Q: What surface does this nanobody cover on its target, the formate dehydrogenase F4B subunit from Rhodobacterales?

The target sequence is: MSLAAQNQEDRLLSLASDLVDRTPEPPSFLGAGIMAAAALDLAHDSRSFARKLEIAHALVLRECVTLAEDLGLIEIDDRQDRSQRLFFRLSDLGRSRVSACVTG

The starting nanobody is: EVQLVESGGGLVQAGGSLRLSCVASGIILSNNWMAWYRQPPGNERDWVATIYRDITKYADSVKGRFTVSRDNAKNTLYLQMNSLEPEDTATYYCWDVSTNIWGQGTLVTVSS

The predicted pose of the binder on its target:
């Protein structure tokens, strides 16, 4: 694993940690990781995130749905039928949560 | 069958220390994304610490007092808890984020 990849993982985990520790009604740590990846432009779809963090794609898909439909923290832009790949970005609320961690 | 089993909880006086263990069977923990959570009586589960490969992160409330580590030879995740406070009283759970498997929990009670 390259030094750049190790740095990206550290940045991702730092932001995910802030999201779960410092925001009200926080997402799960997996959900916070997805949000962090979107915020840091490290992943924008479920399969890329799953591959980067070595997590089962099915688990990432379920968490993306929870983040979008139950928590309103991400928005799903597109879903490919055959691959089950799900493209996501932060919602306005999700961006607000991330901003609060940076300034707070 | 995949299981995570926590142990090491108990009653301890404020200022004391405990080491929790989370032993995995049916999977190898090695570089998995692992987390410790705790559930205070009557409350929701709160994140405590996480480890992914060699990266560790801690909740502000435990930073400097708790240390997460793993021993790959024993397939075990640890949480070393020092300078315990009554507010640390909770059931502690380990979670393998990579496989979405939770342990059953171990109770820690910190008396004043």
């Amino acid at each position: 694993m390259s030094l750049a990849a190790q740095n990206q993982e550290d940045r991702l985990l730092s932001l995910a940690s802030d999201l779960v520790d410092r925001t009200p009604e926080p997402p799960s740590f997996l959900g916070a990781g997805i949000m962090a990846a979107a915020a840091l432009d490290l992943a924008h779809d479920s399969r890329s995130f799953a591959r980067k963090l070595e997590i089962a794609h099915a688990l990432v898909l379920r968490e993306c749905v929870t983040l979008a439909e139950d928590l309103g923290l991400i928005e799903i832009d597109d879903r490919q039928d055959r691959s089950q790949r799900l493209f996501f970005r932060l919602s306005d609320l999700g961006r607000s949560r991330v901003s609060a961690c940076v300034t707070g | 069958e995949v299981q995570l089993v926590e142990s090491g909880g108990g009653l301890v006086q404020a200022g004391g220390s405990l080491r929790l263990s989370c032993v995995a069977s049916g999977i190898i923990l090695s570089n998995n994304w692992m987390a410790w959570y705790r559930q205070p009586p009557g409350n929701e589960r709160d994140w405590v610490a996480t480890i992914y490969r060699d990266i560790t992160k801690y909740a502000d409330s435990v930073k400097g007092r708790f240390t997460v580590s793993r021993d790959n030879a024993k397939n075990t995740l640890y949480l070393q808890m020092n300078s315990l406070e009554p507010e640390d009283t909770a059931t502690y759970y380990c979670w393998d984020v990579s496989t979405n498997i939770w342990g059953q929990g171990t109770l820690v009670t910190v008396s004043s």

A: It covers a face built of helices and loops. The target's L13, F29, L30, L53 and I55 form a hydrophobic patch, bordered by the acidic E9, D10, D21 and E54. Numbering is sequential along each chain and follows no antibody scheme. All structures and binding effects here come from computation, not measurement. Each design edits the template, meaning the best design so far.

Q: What happens with K57G in CDR2 and N100L in CDR3?

A: Predicted affinity decreases sharply. The binder's K57 forms a salt bridge with the target's D10, hydrogen-bonds to S14 and lies against L13, S14 and S17, whereas glycine only grazes S17. Leucine at 100 keeps the contact with the target's L59. The binder's Y37 and Y52 also lose hydrogen bonds to the target backbone. Emptying position 57 plausibly hurts, but the edits are not separated.

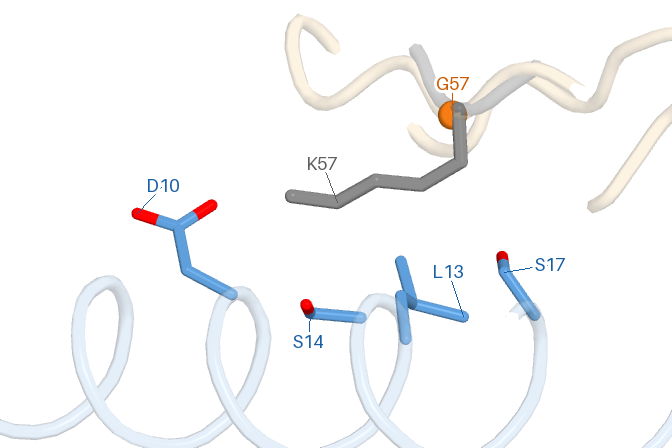
K57G beside the target's D10, L13, S14 and S17, with the old side chain gray, the new one orange and target residues blue. Dashes in these pictures mark polar contacts in a single prediction; a bond that most other predictions lack is treated as absent in the text.

Q: What about Y52T, in CDR2?

A: It decreases predicted affinity. The tyrosine rests on the target's E9, L13 and L53 and hydrogen-bonds to the L53 backbone. Threonine keeps L13 and hydrogen-bonds to E9, but seems too short to reach L53.

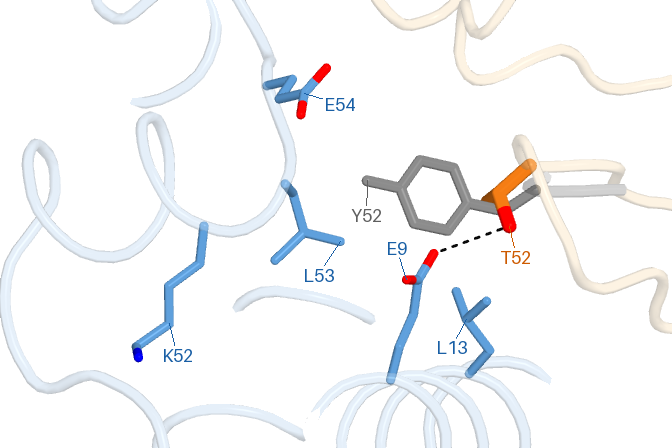
Y52T with the target's E9, L13, L53 and E54.

Q: And R53Y in CDR2 with S98I in CDR3?

A: The decrease in predicted affinity is large. The binder's R53 touches the target's M1 and pairs its charge with E9 and E54; tyrosine offers only a hydrogen bond to E54. Position 98 makes little contact as serine or isoleucine. Losing a positive charge among acids is a likely cost, though S98I may contribute.

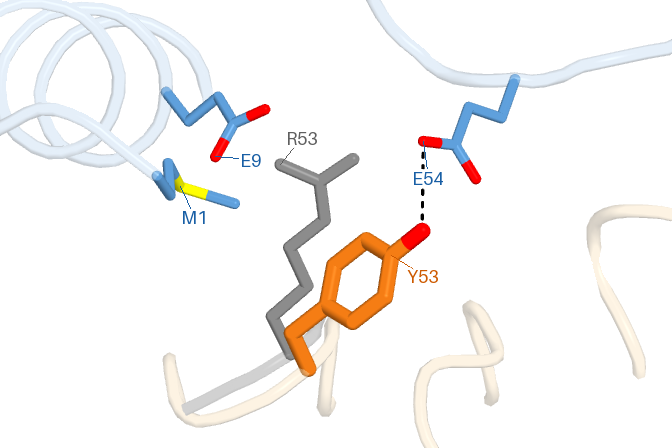
R53Y with the target's M1, E9 and E54.

Q: How does I55G, also in CDR2, fare?

A: Predicted affinity decreases. The binder's I55 sits against the target's E9, D10 and L13, while glycine merely brushes L13. The binder's R53 settles against E9, but W33 leaves the target's L30 and Y52 loses its backbone hydrogen bond. The isoleucine may both cover the helix and steady its neighbors.

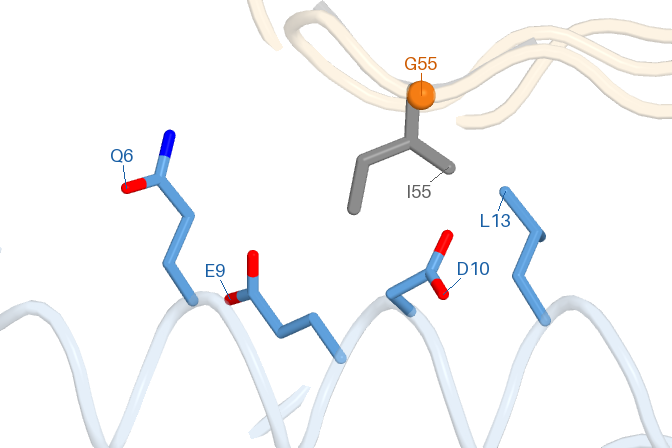
I55G with the target's E9, D10 and L13.

Q: Suppose I55T comes with N100L?

A: That brings a steep decrease in predicted affinity. Threonine, smaller and more polar than isoleucine, holds the target's L13 but gives up E9 and D10. The binder's L100 reaches L30 as well as L59, while its W33 loses L30. Poorer coverage of the helix may matter, but either edit could be responsible.

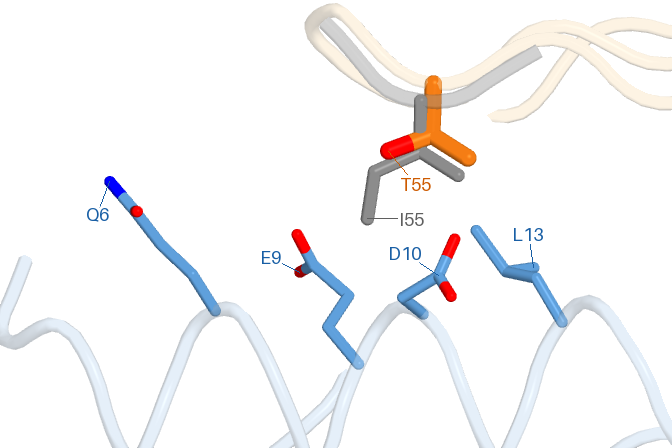
I55T with the target's E9, D10 and L13.

Q: And I55T with R53F?

A: Again predicted affinity decreases greatly. Phenylalanine keeps the target's M1 but cannot form salt bridges with E9 and E54, and threonine touches only L13. Both edits withdraw from E9, which may explain the size of the loss.

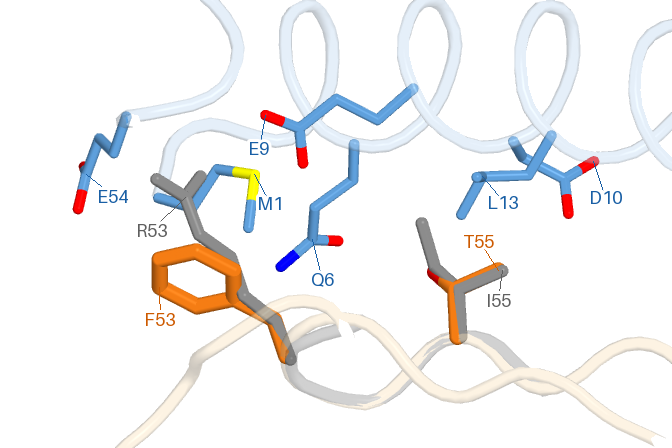
I55T and R53F with the target's M1, E9, D10, L13 and E54.

Q: What do T50S in CDR2 and S98Y do?

A: They decrease predicted affinity by a wide margin. Serine, like threonine, touches the target's F29. The tyrosine adds a hydrogen bond to the target's L53 backbone and leans on its I55. However, the binder's Y37 loses its bond to the F29 backbone, Y52 leaves E9, and N100 leaves L59. Fitting the ring may displace the rest, although T50S is not ruled out.

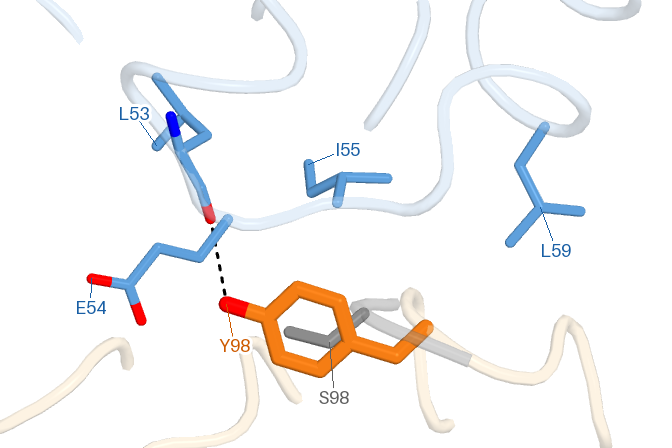
S98Y with the target's L53, E54, I55 and L59.

Q: How about Y52W with I55R?

A: Predicted affinity decreases for this pair. Tryptophan covers the same target residues as tyrosine but lacks the hydrogen bond to L53. Arginine gains a salt bridge with E9 and a hydrogen bond to the Q6 backbone, while leaving L13. The new polar contacts apparently fail to repay those losses.

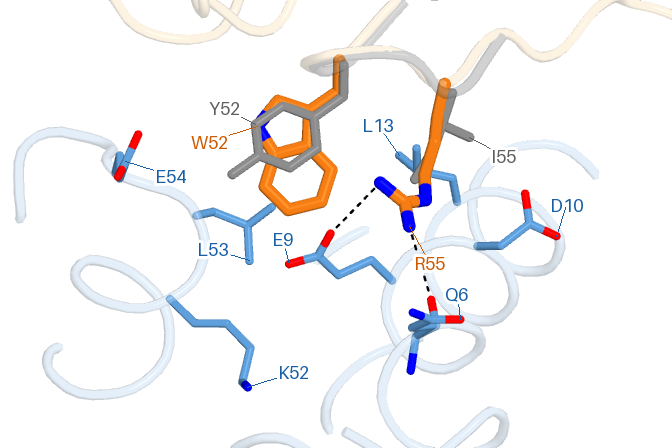
Y52W and I55R with the target's Q6, E9, D10, L13 and L53.

Q: What comes of Y52E with K57Y?

A: A large decrease in predicted affinity, and the pose is too uncertain for contacts to be read. Chemistry suggests a reason: the edits add a negative charge and remove a positive one where the binder faces the target's E9, D10 and E54.

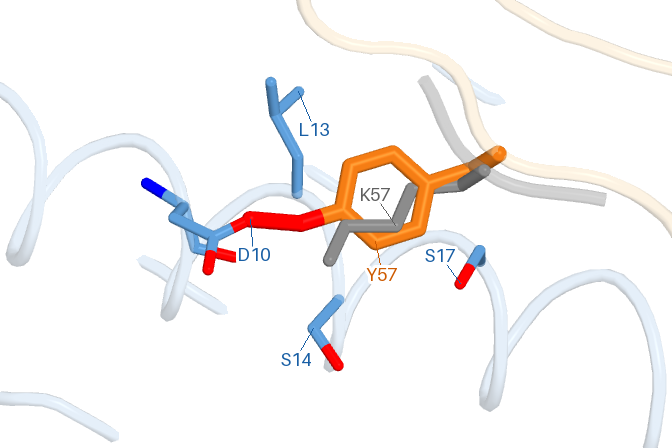
K57Y with the target's D10, L13, S14 and S17.

Q: What does I55L do?

A: Predicted affinity is about unchanged, so the template stays. Leucine covers the target's E9, D10 and L13 as isoleucine does, suggesting that hydrophobic bulk matters more here than branching. An unfavorable approach between the binder's K63 and the target's R22 disappears, without evident benefit.

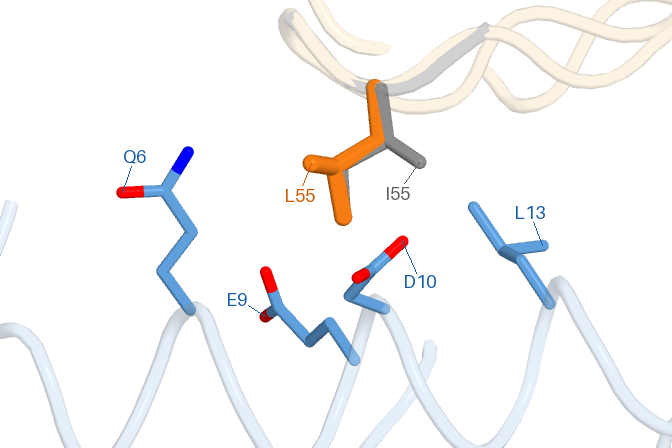
I55L with the target's E9, D10 and L13.

Q: And Y52N?

A: Here predicted affinity decreases. Asparagine hydrogen-bonds to the target's E9 but loses L13 and L53. As with threonine, a short neutral side chain seems a poor exchange for one that reaches L53.

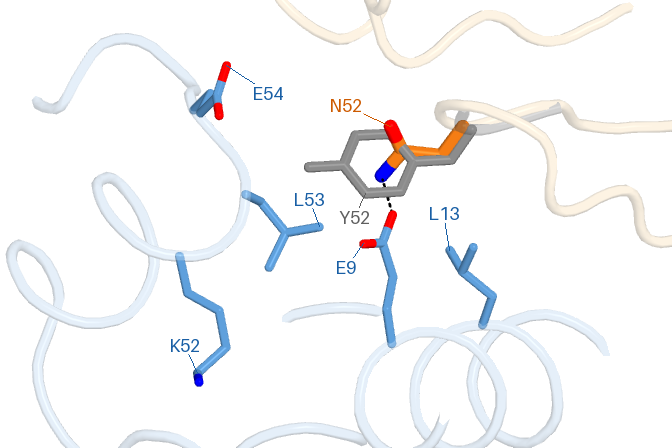
Y52N with the target's E9, L13, L53 and E54.

Q: What about K57Y with A59N, both in CDR2?

A: Predicted affinity decreases steeply. Tyrosine still lies along the target's L13, S14 and S17, but replaces the D10 salt bridge with a backbone hydrogen bond and loses the bond to S14. Asparagine hydrogen-bonds to D21, which alanine hardly touches. Meanwhile the binder's D60 loses its salt bridge to R22, and Y52 its bond to L53. The larger side chains may shift the binder, though neither is tested alone.

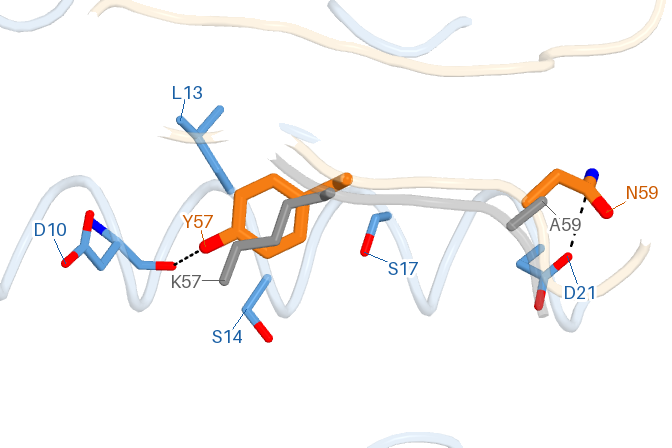
K57Y and A59N with the target's D10, L13, S14, S17 and D21.

Q: How does Y52K with N100D fare?

A: Predicted affinity increases, and this design becomes the template. Lysine is long enough to keep the tyrosine's contacts with the target's E9, L13 and L53, and it trades the backbone hydrogen bond for salt bridges with E9 and E54. Aspartate stays against the target's L59 and pairs with R62. Each new charge meets an opposite one, which probably explains the gain, but the credit cannot be divided.

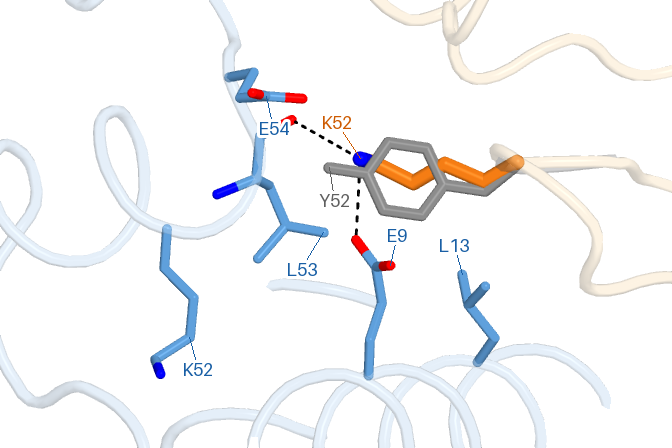
Y52K with the target's E9, L13, L53 and E54.

Q: What does A59V do to that template?

A: It decreases predicted affinity. Valine presses on the target's D21, which alanine only skims. The added contact does not itself explain the loss; perhaps extra bulk crowds that acid.

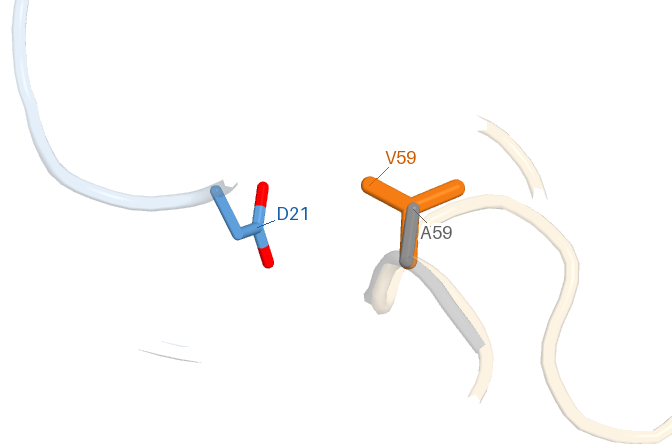
A59V with the target's D21.

Q: And K57V?

A: Predicted affinity holds about level, and the template keeps its lysine. Valine gives up the target's D10 and S14, keeps L13 and S17, and reaches F29. Elsewhere the binder's W33 gains the target's F49, while its K52 leaves L13 and its W95 leaves F29. Hydrophobic contact can apparently stand in for this salt bridge.

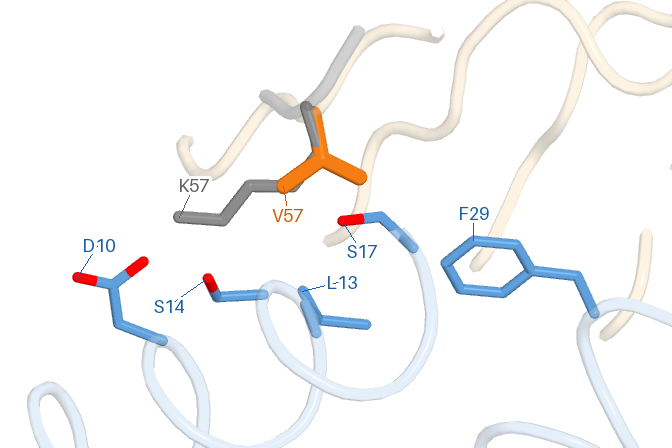
K57V with the target's D10, L13, S14, S17 and F29.

Q: What happens with W33L, in CDR1?

A: Predicted affinity increases, and W33L joins the template. Tryptophan spans the target's L13, F29, L30, L53 and I55, while leucine touches only F29. The binder's W95 moves from F29 to S28, and its K52 leaves L13. These contacts do not explain the gain, though the big ring may be a strained fit.

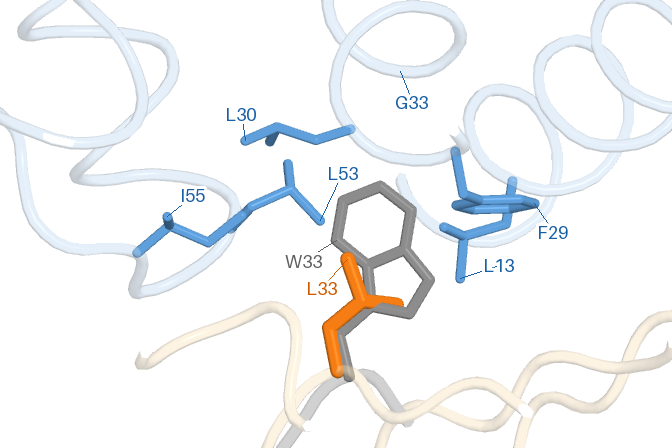
W33L with the target's L13, F29, L30, L53 and I55.

Q: How about L33I with D100E?

A: Together they decrease predicted affinity. Isoleucine only brushes the target's L13, F29 and I55, without leucine's firmer seat on F29. Glutamate keeps L59 and the R62 salt bridge, but brings its charge near the target's E63. The binder's K52 regains L13, while W95 loses S28. Looser packing, repulsion or both could be the cause.

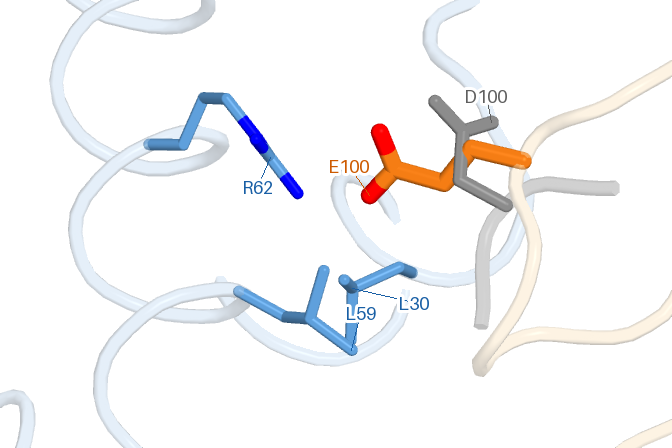
D100E with the target's L30, L59 and R62, the old binder laid onto the new pose.

Q: What is the effect of K57R?

A: There is no appreciable change in predicted affinity, so lysine remains. Arginine keeps the salt bridge to the target's D10 and lies along S14 and S17. It gains a hydrogen bond to the D10 backbone but loses L13 and the bond to S14, seemingly an even trade.

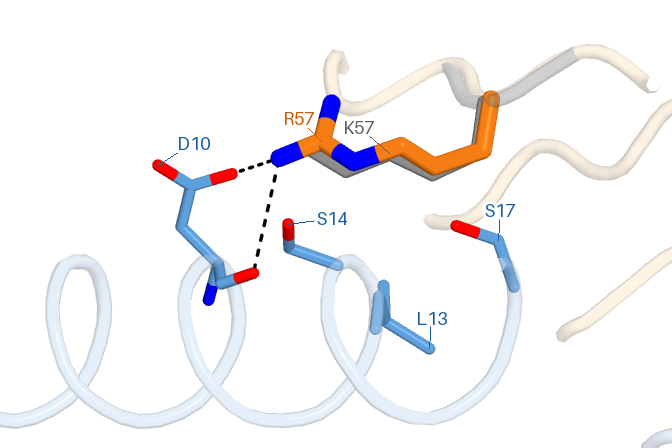
K57R with the target's D10, L13, S14 and S17.

Q: And K57V with S98M?

A: The result is a decrease in predicted affinity. Valine again swaps the target's D10 and S14 for F29. Methionine rests on E54, which serine scarcely touches, and the binder's L33 loses F29. Since K57V alone is neutral, suspicion falls on methionine, but that comparison has tryptophan at 33, so the valine may behave differently here.

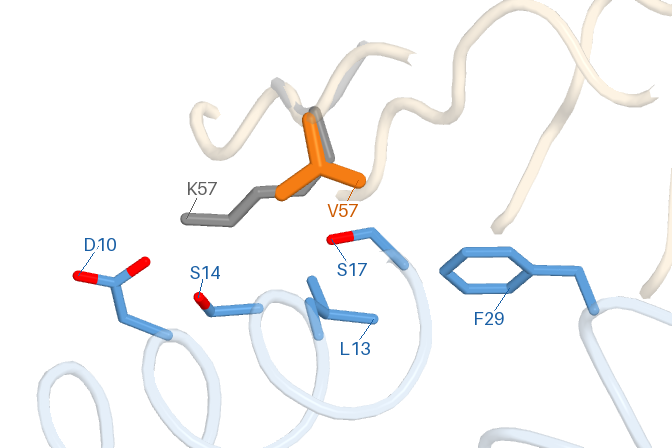
K57V with the target's D10, L13, S14, S17 and F29.

Q: Which design is best overall?

A: The one carrying W33L, Y52K and N100D. Its predicted affinity shows a large increase over the start, and its interface is modelled with confidence.

Its sequence is: EVQLVESGGGLVQAGGSLRLSCVASGIILSNNLMAWYRQPPGNERDWVATIKRDITKYADSVKGRFTVSRDNAKNTLYLQMNSLEPEDTATYYCWDVSTDIWGQGTLVTVSS

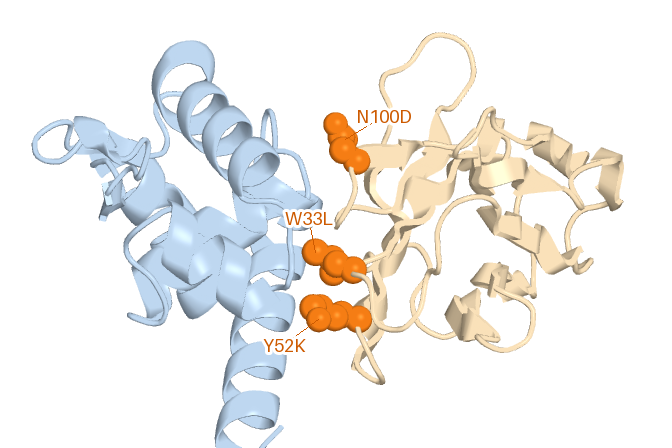
The whole final complex, with the target pale blue, the binder pale orange and the side chains that differ from the start as orange spheres.

Q: What does this target want from a binder?

A: The predictions favor matched charges around a modestly sized hydrophobic center. Long positive side chains at the binder's 52 and 53 meet the target's E9 and E54, and aspartate at 100 meets R62, though these preferences rest on paired edits. Position 55 favors isoleucine or leucine against E9, D10 and L13, while 57 accepts lysine, arginine or, in one setting, valine. Leucine suits 33 better than tryptophan, joining the binder's Y37, W47 and T50 around the target's F29.

The predictions disfavor short neutral residues at 52, glycine at 55 and valine at 59. Less certainly, since other edits come with them, they discourage an acid at 52, aromatics at 53 or 57, threonine at 55, glycine at 57, bulk at 98 and leucine at 100.